# Editing a minibinder against a DUF4351 domain protein

A lone phenylalanine stands out among the leucines, arginines and acidic residues of a helical surface on the DUF4351 domain-containing protein of Leptolyngbya sp. NIES-2104. That surface is the target site for a 92-residue minibinder. The structures and binding effects described here, however plausible, are computed rather than measured.

Target sequence, possibly one domain of the protein: MLGLDFNQEPRAIREAKEEGREEGREVEAIAFVTRLLDRRLGQELSESLRSRLSTLPLPLLEDLGEALLDFTTVSDLEQWLAEHS

Starting binder: MKALKKLKKKAQKKLLFLLAIAMGGKEKAATEAFDALIESTDDDFDFDKFATKASSFFKKNGFSPYAYEFFKSVSKRFFKKEIKKAIKKLKQ

Computed backbone of the complex, before any changes:
């Protein structure tokens, strides 16, 4: 018989879904912050800066998302990253 | 207080601007978000009402729930920061 989809999920499926949610939050946060920075600063970020952003944990990405709303130049981003290394 | 309400609306407009920028690759979505959030402006702006409307918009336009979670977290922090700054200036 073809696979059945019951009301209850197997434990392995629940654990895989939770791991996917955590990765999804980080991936979406990096993408969101990068998009905002590109548009806020009016230029694409260097590969070095993009690499730095991809290493930030989610709480720092949230702090950066709030701070970047007041940025005007790439130097502001560089200073912020230096302070939060 | 009338001055505080003005400052809340200014912060709300910044949040709308950020949403429009974030949605730049989805022009239709940005337009719908702007229209929906304009309808939510009133004398007694409430961030939770704003967030609820934004949630519906994100879901309707196929954005990841994770993108919404991040947007909400950042927007709430930013809104609180702007209001706190404005209150400090009014007390001077």
């Amino acid at each position: 018989m073809l696979g059945l989809d019951f009301n209850q999920e197997p434990r392995a499926i629940r654990e895989a879904k939770e791991e996917g949610r955590e990765e999804g939050r980080e991936v979406e946060a990096i993408a969101f912050v990068t998009r905002l920075l590109d548009r806020r600063l009016g230029q694409e970020l260097s590969e070095s800066l993009r690499s730095r952003l991809s290493t930030l944990p989610l709480p720092l990405l949230e702090d950066l998302g709030e701070a970047l709303l007041d940025f005007t130049t790439v130097s502001d981003l560089e200073q912020w990253l230096a302070e939060h290394s | 207080m009338k001055a505080l309400k003005k400052l809340k609306k200014k912060a709300q407009k910044k949040l709308l601007f950020l949403l429009a920028i974030a949605m730049g690759g989805k022009e239709k979505a940005a337009t719908e978000a702007f229209d929906a959030l304009i309808e939510s402006t009133d004398d007694d702006f409430d961030f939770d009402k704003f967030a609820t409307k934004a949630s519906s918009f994100f879901k309707k336009n196929g954005f990841s729930p994770y993108a919404y979670e991040f947007f909400k977290s950042v927007s709430k922090r930013f809104f609180k920061k702007e209001i706190k700054k404005a209150i400090k200036k009014l007390k001077q």

The phenylalanine is F32, and in the starting model the binder's A22, F70 and F71 surround it. The binder's first helix lies along the target's L36 and R39, while its fourth runs from the target's R21 and R25 to the acidic E62, D63, E66 and D70. Each candidate is made from, and compared with, the best design so far, called the working design.

## F17→H/Y66→R

The F17→H/Y66→R mutant is predicted to bind less avidly than the working design. Binder Y66 originally lies against the target's R21, G24, R25 and E28, while binder F17 only grazes the target's R40. The candidate cannot be placed reliably, so its new contacts are unknown. An arginine at 66 could be repelled by the target's arginines, but the two edits are not separated.

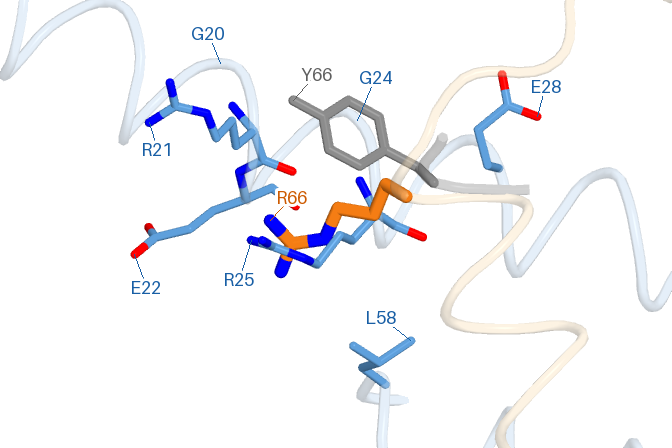
Y66→R laid onto the earlier design's pose, with the old side chain gray, the new one orange, and target residues including R21, G24, R25 and E28 blue. Throughout, dashed lines are the polar contacts of just the one model drawn; the text follows the consensus of the predictions, so the two can differ.

## V74→T/F78→Y

The predicted binding outlook for V74→T/F78→Y is negative. Binder V74 rests on the target's G65, and binder F78 on its L69. Each edit brings a hydroxyl to a nonpolar contact, where it may give up water without finding a hydrogen-bond partner. This remains an inference, since no dependable model of the complex emerges.

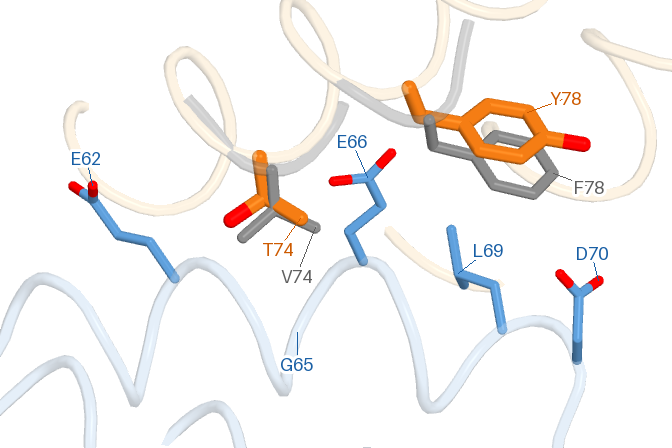
V74→T/F78→Y beside the target's E62, G65, E66, L69 and D70.

## F71→Y

F71→Y is likely a setback for predicted binding. Binder F71 touches the target's F32, and adding a single hydroxyl leaves the binding arrangement uncertain. The ring may sit where there is no room, or no partner, for a polar tip.

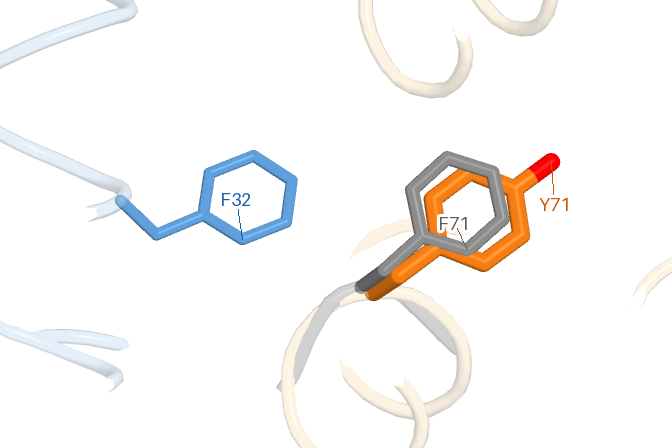
F71→Y with the target's F32.

## R77→K

The R77→K mutant is expected to bind more avidly than the working design. The arginine forms salt bridges with the target's E62 and D63 and lies against E66. The lysine keeps only the bridge to D63 but nestles against all of these acidic side chains.

Elsewhere, binder K14 gains a salt bridge to the target's D70, binder S73 and V74 settle against its E62, and binder S64 leaves its E28. The slimmer cation may let the helices seat better. R77→K is carried forward.

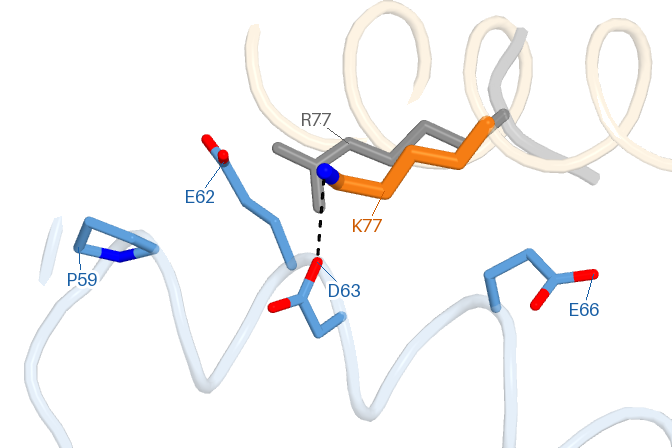
R77→K among the target's E62, D63 and E66.

## A22→W/F78→H

For A22→W/F78→H, the computed outlook is strongly negative. Binder A22 sits directly against the target's F32, whereas F78 now only brushes the target's E66 and L69. Tryptophan could crowd a space that a methyl group fills, but without a trustworthy model of the complex, the histidine cannot be cleared either.

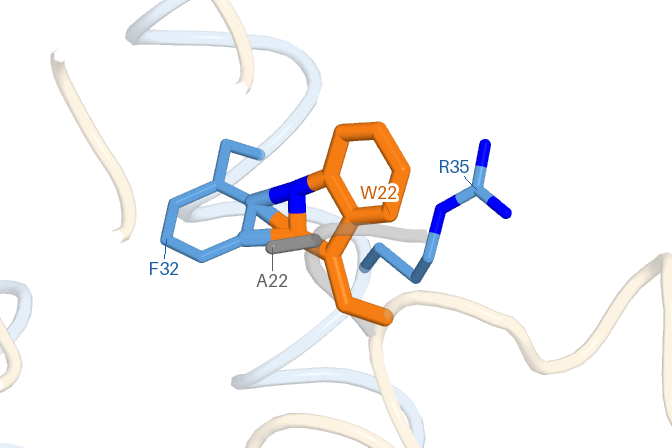
A22→W next to the target's F32 and R35.

## K14→E/F70→Y

K14→E/F70→Y is predicted to be a major setback. Binder K14 touches the target's L69 and pairs with its D70, so glutamate would turn an attraction into a repulsion. Binder F70 occupies a largely nonpolar pocket lined by the target's A29, F32, V33, L61 and E62, where a hydroxyl could be costly to bury. The candidate finds no convincing placement, and either edit could be responsible.

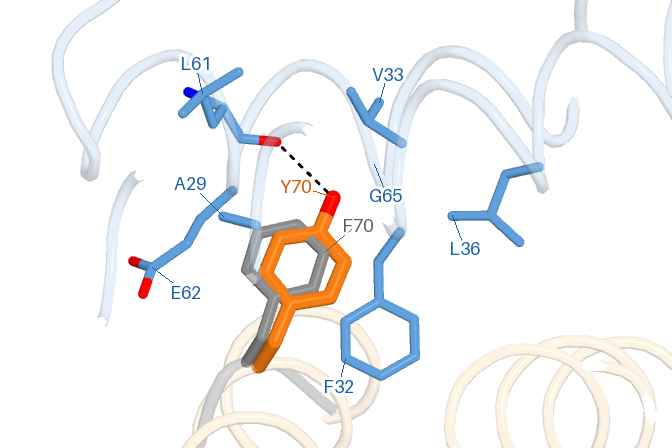
F70→Y with the target's A29, F32, V33, L61 and E62.

## F17→E/F70→Y

The F17→E/F70→Y mutant is expected to bind far less avidly than the working design, and its position on the target is unresolved. Binder F17 by now covers the target's L36, R39, R40 and L69. Glutamate might suit the arginines but would serve the leucines poorly. Tyrosine at 70 recurs from the previous candidate, which casts suspicion on it without isolating it.

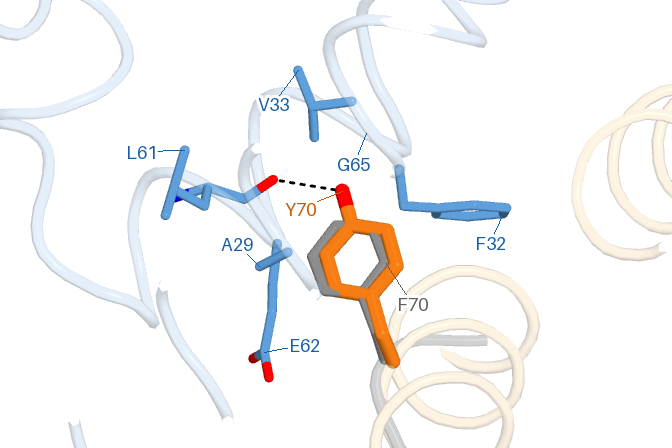
F70→Y amid the target's A29, F32, V33, L61, E62 and G65.

## I21→V/A67→R

The modelled outlook for I21→V/A67→R is strongly positive. Binder I21 lies against the target's R35, L36 and R39; the shorter valine keeps R35 and L36 and meets F32 in place of R39. Binder A67 hardly reaches the target's E28 and F32, whereas arginine lies along both and forms a salt bridge with E28.

Arginine plausibly suits this spot because its long chain can cover a nonpolar surface while its tip pairs with an acid. The credit cannot be divided between the edits, and both enter the working design.

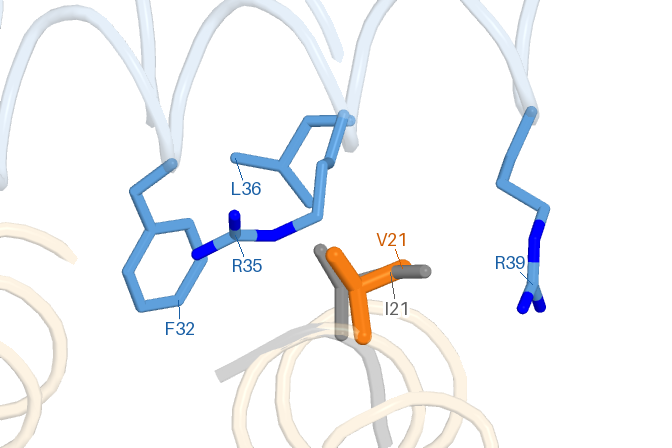
I21→V against the target's F32, R35, L36 and R39.

## K81→R

K81→R is likely a step back in predicted binding. Lysine and arginine both form salt bridges with the target's E66 and D70. In the candidate, binder K77 loses its close fit against the target's D63, and binder K14 approaches the like-charged target R40. These shifts may cost something, but binder F70 and F78 also gain nonpolar contacts, so the cause is unclear.

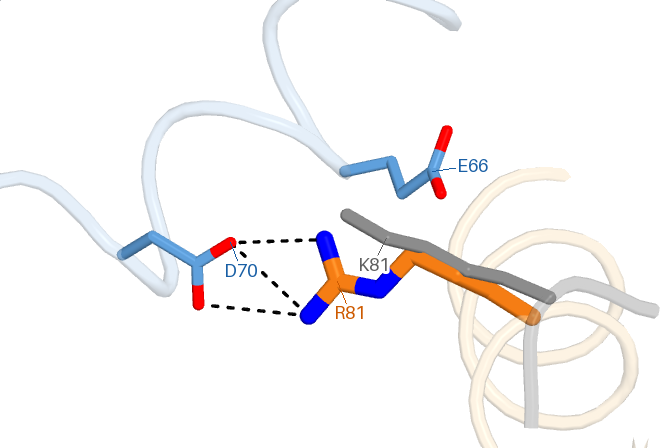
K81→R with the target's E66 and D70.

## K10→R

The K10→R mutant is predicted to bind less avidly than the working design. Neither side chain makes a lasting contact with the target. Binder L18 moves from the target's F32 to its L69, and binder F70 and F78 pick up the target's L58 and L69, respectively. The contacts do not explain the loss.

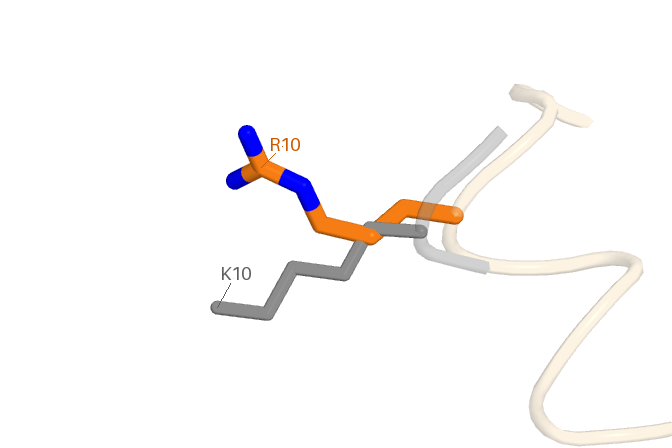
K10→R, with no target residue near enough to be drawn.

## K14→R/A22→F

For K14→R/A22→F, the predicted outlook is sharply negative. Binder R14 retains the lysine's contacts with the target's L69 and D70 and adds a hydrogen bond to the L69 backbone, but it comes near the positive R40. Binder F22 extends from the target's F32 to L36. Meanwhile, binder L18 trades F32 for L69, and binder R67 no longer lies flat against the target's E28. Repulsion or crowding could outweigh the added contacts.

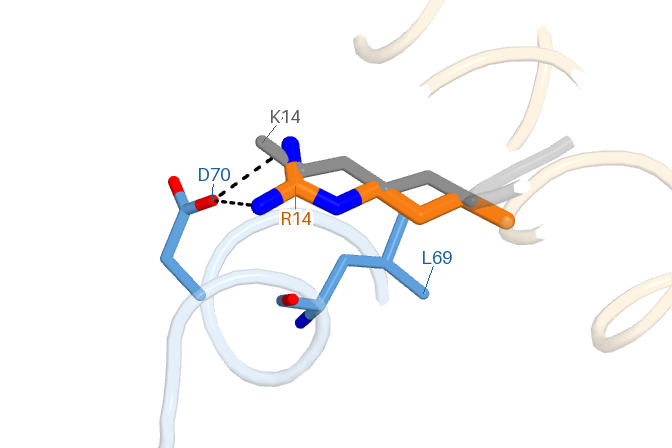
K14→R beside the target's L69 and D70.

## F70→W

F70→W is expected to be a serious setback. Like the phenylalanine, the tryptophan touches the target's A29, F32 and V33, but it exchanges L61 and E62 for L36. Binder F71 also loses the target's F32. The original ring appears to span two target helices, and the larger one seems unable to do so without disturbing its neighbour.

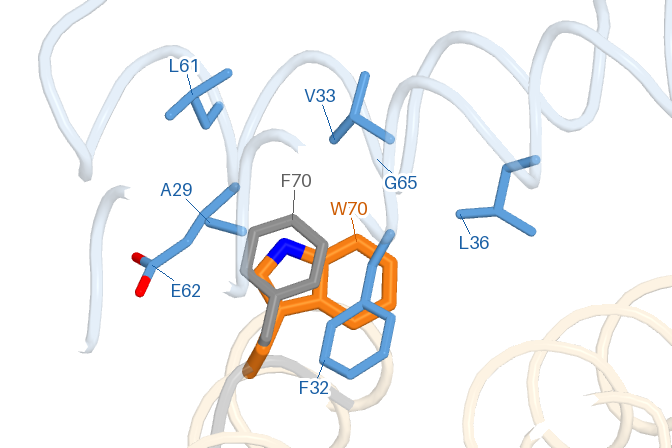
F70→W with the target's A29, F32, V33, L36, L61 and E62.

## L18→A/F70→M

The L18→A/F70→M mutant is predicted to bind much less avidly than the working design. Binder L18 covers the target's F32 and L36, which alanine only skims. Methionine at 70 keeps the target's A29, F32 and E62 but misses V33 and L61. Binder R67 also slips off F32, and binder V74 off the target's E66. Both edits thin the nonpolar centre of the interface, and their effects probably combine.

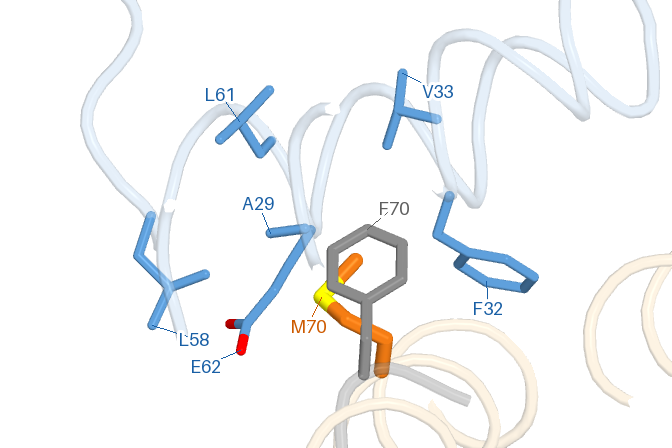
F70→M with the target's A29, F32, V33, L58, L61 and E62.

## F17→M

The computed outlook for F17→M is neutral. Methionine keeps the target's L36 and R39 while giving up R40 and L69. Binder L18 shifts from the target's F32 to cover L69, and binder F70 reaches the target's L58, which may compensate. A flexible nonpolar chain appears adequate here, but it offers no clear gain, and the working design keeps F17.

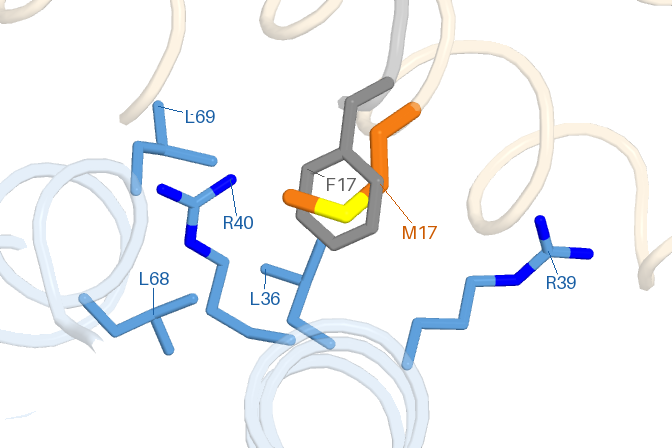
F17→M near the target's L36, R39, R40 and L69.

## F70→A/K77→N

F70→A/K77→N is likely a large setback for predicted binding. Alanine at 70 touches only the target's F32, presumably leaving most of the pocket empty. Asparagine at 77 replaces the salt bridge to the target's D63 with a hydrogen bond, keeps E66 and loses E62. Binder L18 and R67 leave F32, although binder V74 moves onto it. Nonpolar bulk and charge are lost together, so neither alone can be blamed.

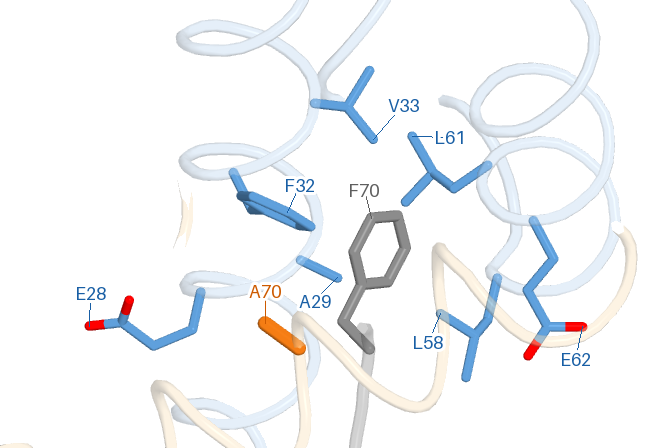
F70→A with the target's A29, F32, V33, L61 and E62.

## F78→V/E82→M

The F78→V/E82→M mutant is expected to bind more avidly than the working design. Position 78 only glances off the target's E66 and L69 with either side chain, and position 82 makes no steady contact before or after. Binder L18 moves from the target's F32 to L69, but it does so in poorer candidates too.

The contacts therefore leave the gain unexplained. Removing a negative charge may help, since binder E82 lies near the target's D70 in the starting model. Both edits are carried forward.

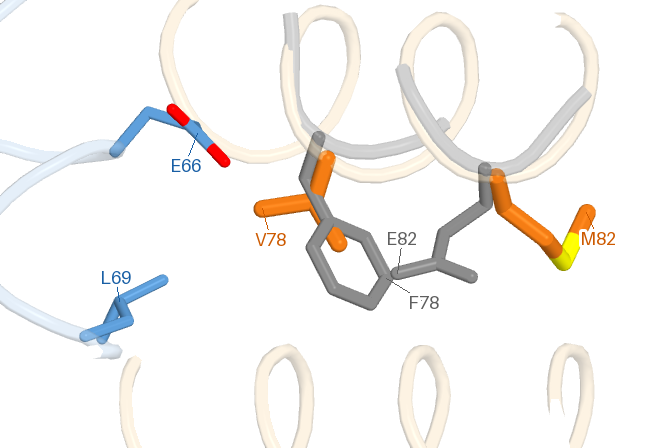
F78→V/E82→M near the target's E66 and L69.

## K77→Y

For K77→Y, the predicted outlook is negative. Tyrosine lies against the target's E62, D63 and E66, just as lysine does, but the salt bridge to D63 disappears. With the other contacts preserved, the lost positive charge is the probable cause. Charge cannot be the only consideration, however, since arginine also ranks below lysine here.

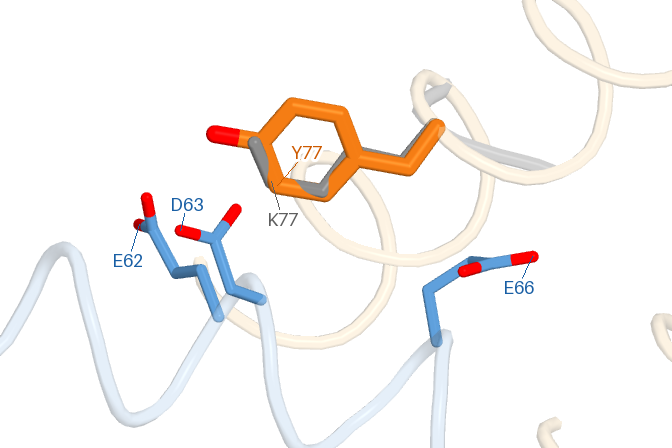
K77→Y among the target's E62, D63 and E66.

## F70→L/S73→H

F70→L/S73→H is predicted to be a severe setback. Binder F70 fills the pocket between the target's F32 and L61, and binder S73 sits against the target's E62 and hydrogen-bonds to it. Leucine may fill the pocket less well than a flat ring, and histidine may be too large for the serine's place. The modelled complex is too uncertain to distinguish these possibilities.

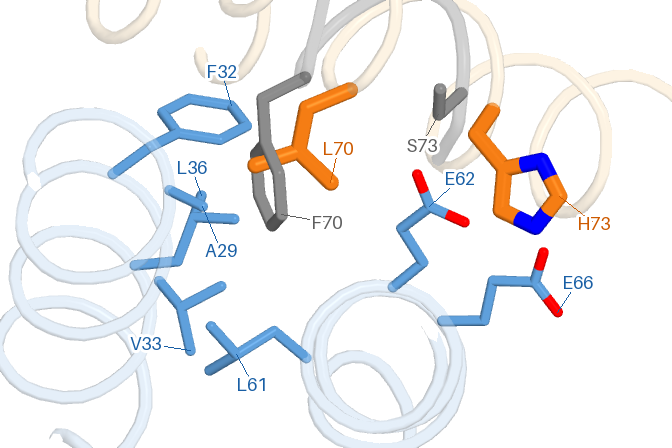
F70→L/S73→H with the target's A29, F32, V33, L61, E62 and E66.

## A22→F

The A22→F mutant is expected to bind less avidly than the working design. The new ring keeps the target's F32 and adds L36, and binder F70 gains the target's L58. However, binder V21 loses F32, and the salt bridge between binder E27 and the target's R39 breaks. The extra bulk seems to displace useful neighbours, a reading consistent with both earlier candidates carrying an aromatic residue at 22.

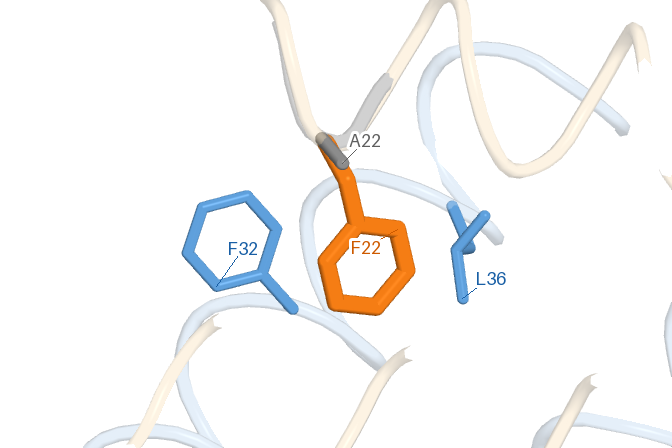
A22→F against the target's F32 and L36.

## The final design

The best design overall carries I21→V/A67→R/R77→K/F78→V/E82→M. It is predicted to bind far better than the starting binder, and its interface is modelled with confidence.

Final binder: MKALKKLKKKAQKKLLFLLAVAMGGKEKAATEAFDALIESTDDDFDFDKFATKASSFFKKNGFSPYRYEFFKSVSKKVFKKMIKKAIKKLKQ

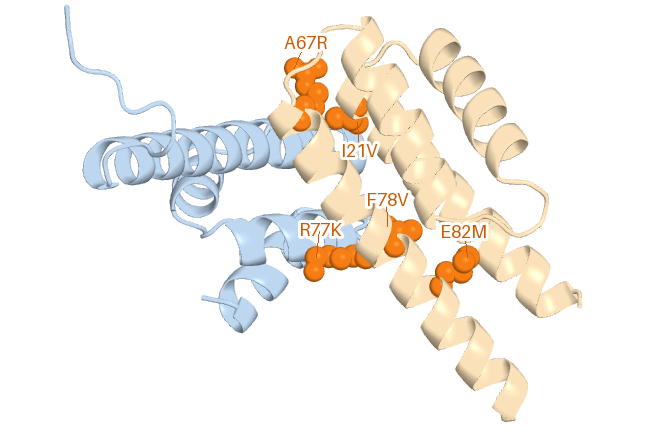
The whole final complex, with the target pale blue, the binder pale orange and the side chains that differ from the start shown as orange spheres.

## What the target wants from a binder

The predictions favor a closely fitted nonpolar centre around the target's F32. Binder position 70 is best served by phenylalanine, which reaches across to the target's V33 and L61. Every candidate that replaces it fares far worse, though only tryptophan is tested alone. Phenylalanine is also preferred to tyrosine at 71, and a small alanine to an aromatic ring at 22. Binder F17, L18 and V21 cover the neighbouring surface around the target's L36, with methionine an acceptable alternative at 17. Along the fourth helix, the favored design retains Y66 against the target's R21 and R25, S73 at its E62 and V74 over its G65.

Around this centre, the predictions favor complementary charges. Binder K14, K77 and K81 pair with the target's D70, D63 and E66, respectively, and lysine outperforms arginine at both 77 and 81. Binder R67, introduced together with V21, pairs with the target's E28, while binder E27 and E69 meet the target's R39 and R25.

The changes to avoid are added bulk or hydroxyl groups beside the target's F32, smaller side chains in the adjoining pocket, and loss of the positive charge facing its D63. An edit that gains a contact can still lower predicted binding, particularly when its neighbours lose theirs.